Engineer: The target is an Fe-S oxidoreductase from Leucobacter, with this sequence: MQLGTRWRVGQPPHASVPGALLPLIAAAERQHPEASAWTLTWLEGRPRCALDDLLLVTLDGTESLRASADAPDEDDDDWLS

The starting minibinder is: SNFYYENMSLEDLYYQFKWILRGYGKLHGMPYKKYIKMAKKAVKKGDLKTLEILRIFFAKLAKKTGSKDVRNLADIVEVLIEKLRQ

Modelled complex:
Amino acid sequence: MQLGTRWRVGQPPHASVPGALLPLIAAAERQHPEASAWTLTWLEGRPRCALDDLLLVTLDGTESLRASADAPDEDDDDWLS
Amino acid sequence: SNFYYENMSLEDLYYQFKWILRGYGKLHGMPYKKYIKMAKKAVKKGDLKTLEILRIFFAKLAKKTGSKDVRNLADIVEVLIEKLRQ
């Protein structure tokens, strides 16, 4: 069963993260020392690792999220803010 | 399934919910952001009735489509309801 997870920048990625993504994750952390957390989600059997709201890492490569036409909401606050 | 999400913080549940929905872009004809706004508003207000409507909607959609990812959305909302009852 493919379930998402979260981990902090600097921690080893969760064991379920496909090995092919690990170099991209390491490179993204070097590019963004300000970043704090990764979110792994699975969609249609495909892994997606988001670094905060900055980058999305997939098997197809790395996509910047800040310039996206359907960019995320202006705040990153969760349900409690 | 629910045991897994029950051990997540509210913050972790939010990012799981958000990123599954964003991966679709639109789901059942609605932009993903509308689902996120509806759920955020309901959680902030403790509006369990709206969350139950949303849970049932995702559960029915998951059954109709066979989508495991939409089932995960329903499971996350179910856990949100349980946490708010506590």

All structures and binding changes here are computed predictions, not measurements.

What does the binder substitution L13R do?

Analyst: It is predicted to be deleterious, so the start remains the working design. L13, in helix 1, only grazes target W79, and arginine finds no lasting partner. Binder Y4 and L10 also lose their hydrogen bonds to target G4 and W79, respectively, suggesting that a long, charged side chain here unsettles its neighbors.

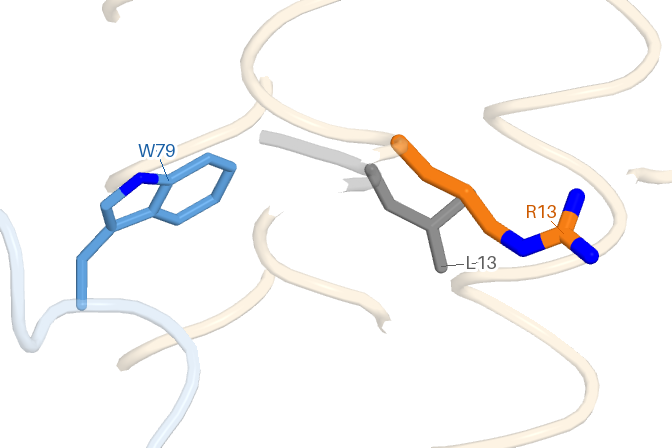
L13R near target W79, with the old side chain in gray, the new one in orange and the target in blue. These views use one predicted model apiece and draw its polar contacts as dashes; only those that persist from model to model count as bonds in the text.

Engineer: What about L27T?

Analyst: A predicted gain, and this mutant becomes the working design. Leucine at this helix 1 position has no consistent target contact, while threonine brushes target L43 and E44. A smaller, polar side chain may sit more comfortably near the glutamate, but such light contact does not fully explain the result.

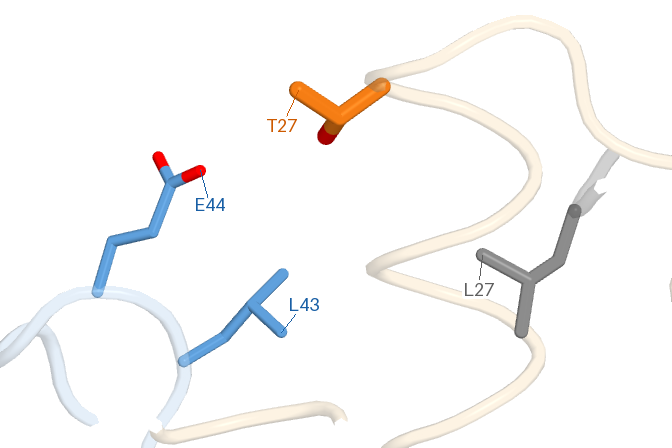
L27T near target L43 and E44, with the old binder superimposed on the new pose.

Engineer: How does E11V+Q16N+Y24F fare?

Analyst: It is expected to be a much weaker binder and is dropped. All three sit in helix 1. Valine still touches target W79 but cannot keep E11's salt bridge to target R6. Asparagine, shorter than glutamine, stays against target G4 but loses the hydrogen bond to the target L40 backbone. Position 24 skims target L43 either way. The lost polar contacts are plausible causes, though no substitution can be blamed individually.

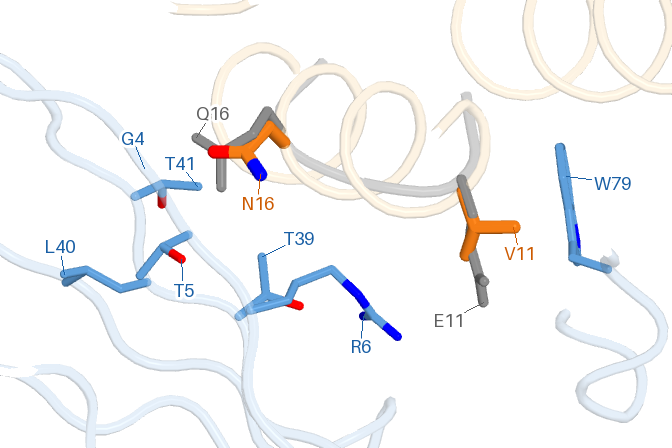
Q16N and E11V with target G4, R6, L40 and W79.

Engineer: And D69Y, in helix 4?

Analyst: It is predicted to impair binding, so D69 stays. Tyrosine keeps the contacts with target L43 and E44, removes a negative charge near E44 and adds a hydrogen bond to the target G45 backbone. That all looks favorable, so the contacts do not explain the loss.

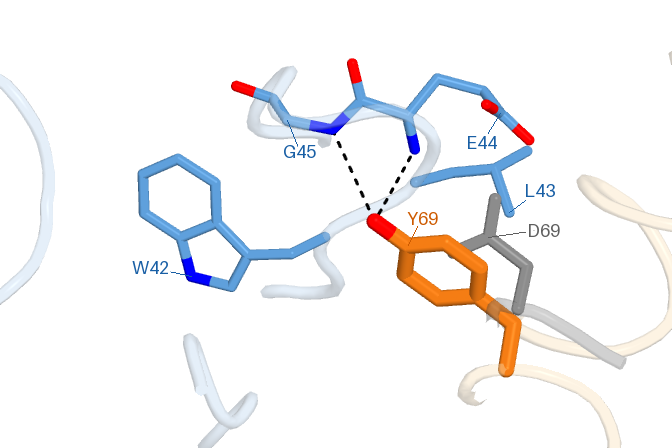
D69Y beside target W42, L43, E44 and G45.

Engineer: What happens with K40H, in helix 2?

Analyst: It is predicted to be neutral and is not adopted. Histidine rests against target D75 and W79 as lysine does, but lacks the hydrogen bond to the D75 backbone. A new salt bridge from binder K37 to target D73 may compensate along this acidic loop.

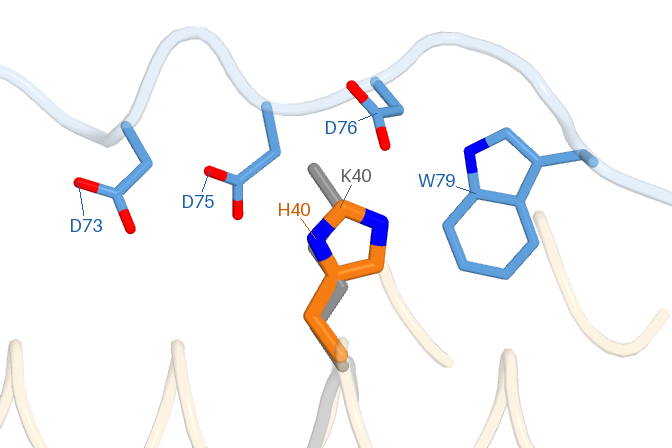
K40H with target D73, D75, D76 and W79.

Engineer: What is the prediction for Q16H+I20L+N72L?

Analyst: This mutant is expected to be a stronger binder and becomes the working design. In helix 1, histidine gives up glutamine's hydrogen bond to target L40 but lies against target G4, T5, R6 and T39. Position 20 shifts from target T41 to L43, which binder Y24 now also engages. In helix 4, L72 settles against target M1, which asparagine hardly reaches. Broader packing may be the reason, but the credit belongs to the set.

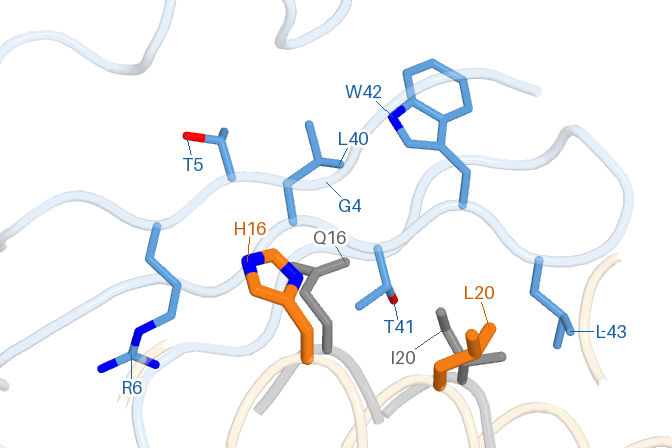
Q16H and I20L with target G4, T5, R6, L40, T41 and L43.

Engineer: What if L20I reverses just one of those?

Analyst: The reversal is predicted to be neutral, and L20 stays. Isoleucine returns to target T41 in place of L43. Either hydrophobic side chain seems to serve, which suggests that I20L alone does not account for the preceding gain.

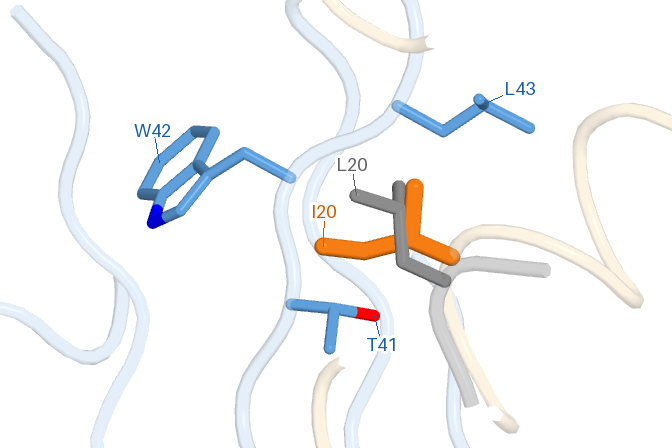
L20I facing target T41, W42 and L43.

Engineer: And the same exchange in helix 4, L72I?

Analyst: A predicted loss, so leucine remains. Both side chains contact target M1, but binder Y4 moves its hydrogen bond from the target G4 backbone to T5, and binder H16 and K44 come away from target R6 and W79. Isoleucine branches closer to the backbone and may alter how the binder sits.

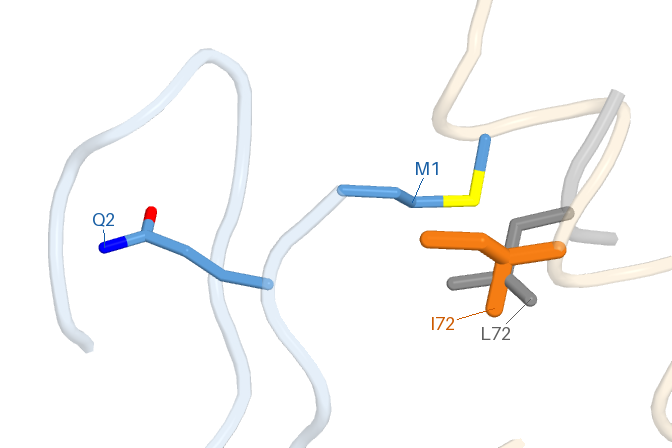
L72I next to target M1 and Q2.

Engineer: What does W19Y do in helix 1?

Analyst: Binding is expected to be about the same, and W19 is kept. Tyrosine preserves the packing against target T39 and A50, loses L65, and hydrogen bonds to target D53 and the D52 backbone. Binder R22 also pairs with D53. The polar gains may balance the smaller ring surface.

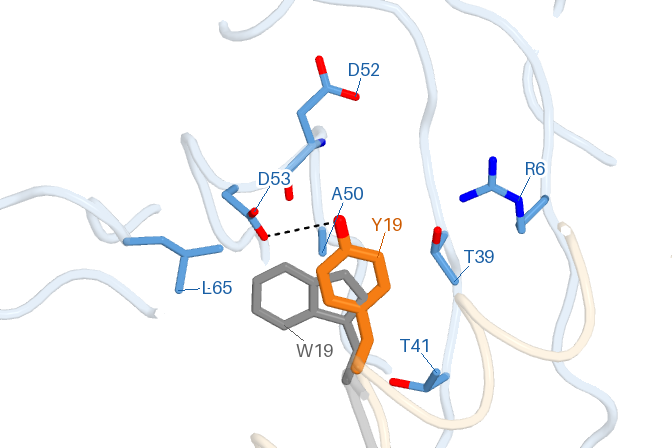
W19Y among target T39, A50, D52, D53 and L65.

Engineer: How about Y15A?

Analyst: It is predicted to be deleterious and is set aside. Y15, in helix 1, lies against target R6 and W79, whereas alanine reaches only R6. Binder W19 also loses touch with target D53. A methyl group probably cannot replace the ring's broad surface.

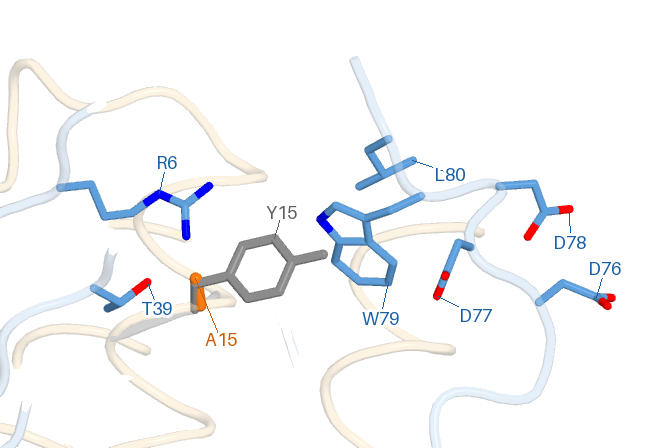
Y15A with target R6, D77 and W79.

Engineer: What comes of L20E?

Analyst: The mutant is expected to be a weaker binder, so L20 stays. Leucine's packing against target L43 gives way to glancing contacts with T41, W42 and L43, although binder Y15 gains a hydrogen bond to the target D76 backbone. Since isoleucine is tolerated, this patch of target strand seems to prefer a nonpolar partner to a carboxylate, which is costly to take out of water.

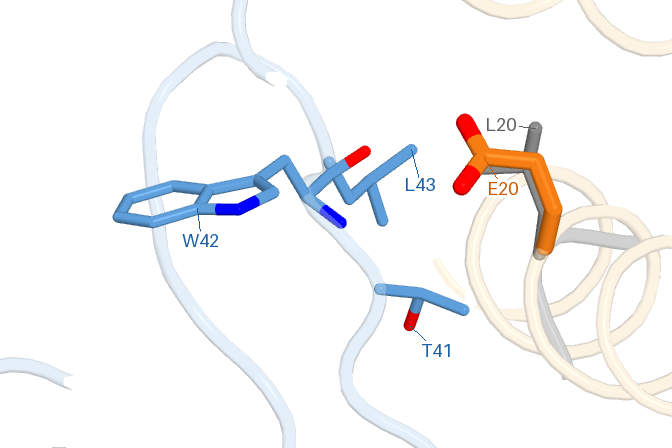
L20E opposite target T41, W42 and L43.

Engineer: And M8F, in the loop before helix 1?

Analyst: It is predicted to be neutral and is not carried forward. Methionine and phenylalanine both just graze target G4, so the ring apparently finds nothing more to hold.

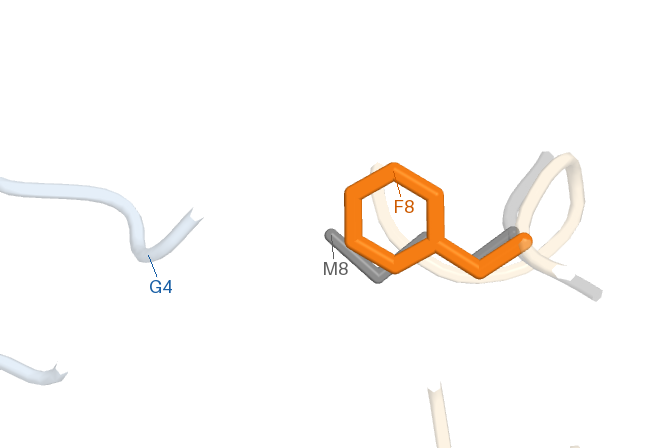
M8F near target G4.

Engineer: What about K33F, in helix 2?

Analyst: Predicted binding is essentially unchanged, and K33 remains. Lysine lies against target D70 and hydrogen bonds to the A71 backbone, while phenylalanine only brushes target A69 and A71. Those lysine contacts seem to contribute little.

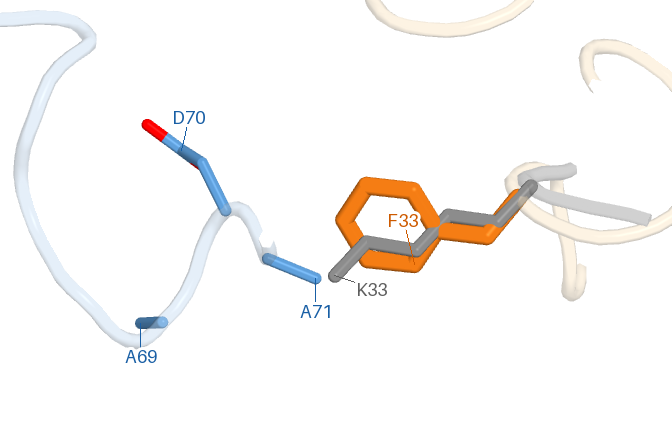
K33F alongside target A69, D70 and A71.

Engineer: How does L72F compare with the working design?

Analyst: It is predicted to impair binding and is dropped. Phenylalanine keeps the contact with target M1 and reaches L3 too, yet binder Y4 again trades its hydrogen bond to the target G4 backbone for one to T5. The same shift with L72I suggests that shape matters more here than added hydrophobic surface.

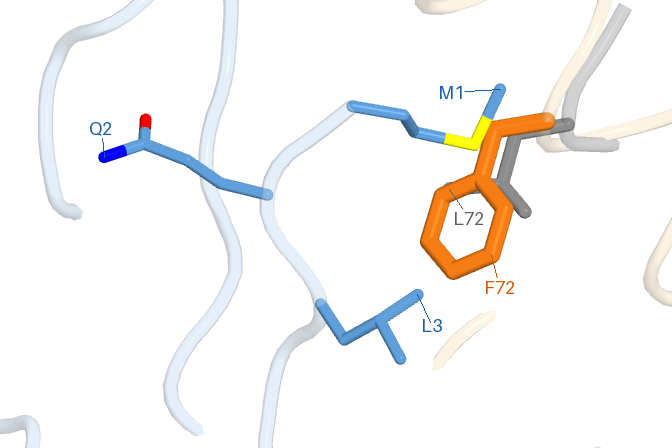
L72F with target M1, Q2 and L3.

Engineer: What is the effect of E11L?

Analyst: A predicted loss, so E11 stays. In the working design, glutamate touches target W79, and leucine adds target L80, but binder Y4 loses its hydrogen bond to the target G4 backbone. The earlier salt bridge to target R6 is absent from this working model, so the cost may be indirect.

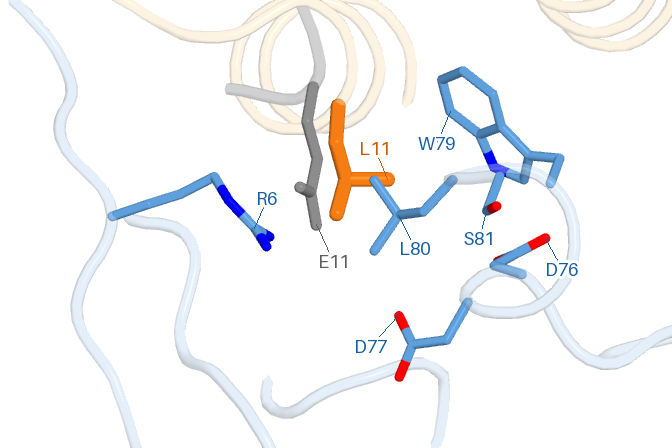
E11L with target R6, W79 and L80.

Engineer: And K18Q, farther along helix 1?

Analyst: This substitution is predicted to be deleterious, and lysine is retained. K18 forms a salt bridge with target D53, whereas uncharged glutamine has no persistent partner. Binder E11 and W19 also lose contact with target W79 and D53, respectively. A positive charge likely matters beside this acidic loop.

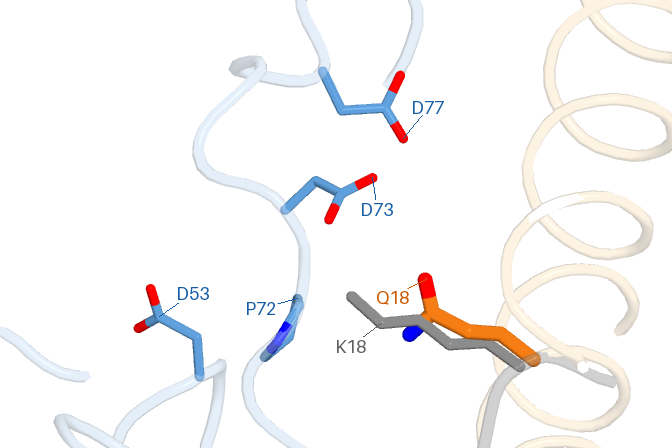
K18Q with target D53, P72, D73 and D77.

Engineer: What does W19F give?

Analyst: It is predicted to improve binding and joins the working design. Phenylalanine keeps the packing against target T39 and A50 and gives up D53 and L65. Its backbone hydrogen bonds to target R48, while binder R22 takes over the L65 contact. A compact ring may seat the helix better, but size cannot be everything, since tyrosine is neutral. Tyrosine's hydroxyl may favor a different placement, toward target D52 and D53.

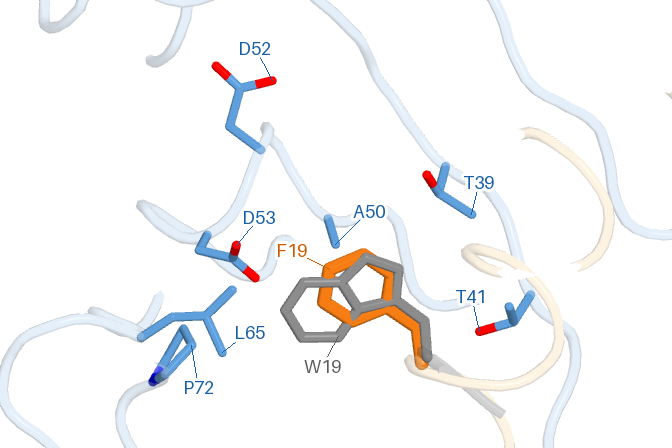
W19F among target T39, A50, D53 and L65.

Engineer: How does Y15N fare?

Analyst: It is expected to be a weaker binder, so Y15 stays. Tyrosine now lies against target R6 and hydrogen bonds to target D77, and asparagine keeps only the R6 contact. New contacts elsewhere, including binder Y5 with target L3, apparently do not compensate. Together with Y15A, this suggests a need for tyrosine's size and reach.

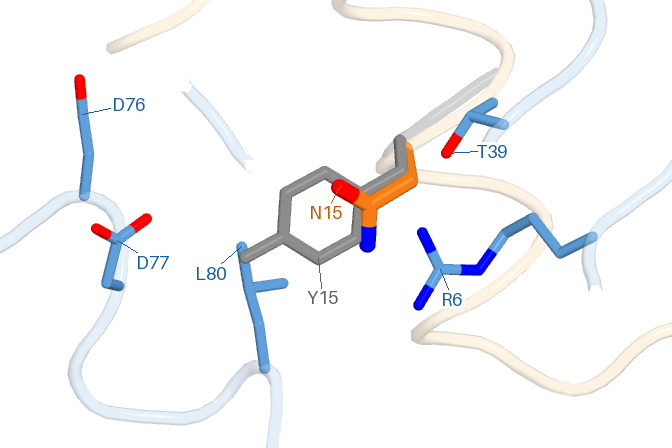
Y15N with target R6, D76 and D77.

Engineer: And L20Q+K44E+D69L?

Analyst: A large predicted loss, and none of these is kept. Q20 contacts target T41 instead of L43. Binder E44, in helix 2, meets target W79 where lysine grazes D78, putting negative charge by an acidic stretch. L69 still touches target L43 but loses the hydrogen bond to the target E44 backbone. Binder Y24 and H28 also let go of target L43 and E44. A loosened hold on that patch is plausible, but the individual effects cannot be separated.

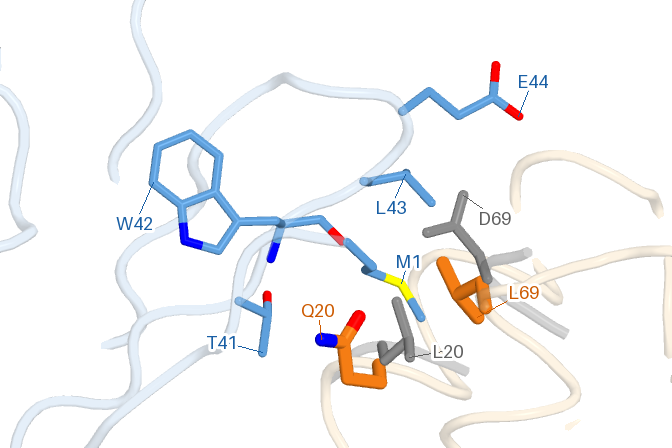
D69L and L20Q with target T41, W42, L43 and E44.

Engineer: Which design is best overall?

Analyst: The one carrying Q16H+W19F+I20L+L27T+N72L. It is expected to be a much stronger binder than the start, and its interface is predicted with confidence. Its sequence is: SNFYYENMSLEDLYYHFKFLLRGYGKTHGMPYKKYIKMAKKAVKKGDLKTLEILRIFFAKLAKKTGSKDVRLLADIVEVLIEKLRQ

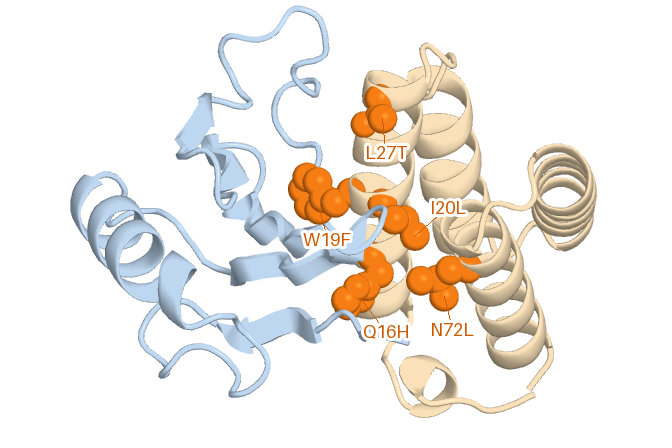
The whole final complex, with the target in pale blue, the binder in pale orange and side chains that differ from the start as orange spheres.

Engineer: What does this target want from a binder?

Analyst: The predictions favor a helix 1 that lays rings and nonpolar side chains across the target's strands. Binder position 19 does best with phenylalanine against target T39 and A50, and position 20 takes leucine or isoleucine near target L43 and T41. Binder Y15 spans target R6 and D77, H16 covers target G4 through R6, and Y14 and V43 meet target W79. Threonine is favored over leucine at binder position 27. At 72, leucine is preferred to isoleucine or phenylalanine, although its contact with target M1 does not persist in the final model.

Around that core, they favor complementary charges, most clearly binder K18 opposite target D53. The final model also pairs binder E11 and D12 with target R6, and binder K26, K37 and K40 with target D70, D73 and D76. Binder positions 8, 33 and 40 each tolerate the substitution tried.

The predictions argue against shrinking binder Y15, neutralizing K18, putting arginine at 13 or glutamate at 20, and replacing E11 or D69 with hydrophobic residues. They also favor preserving binder Y4's hydrogen bond to the target G4 backbone, since several mutants that lose it are predicted to bind more weakly even when they add packing elsewhere.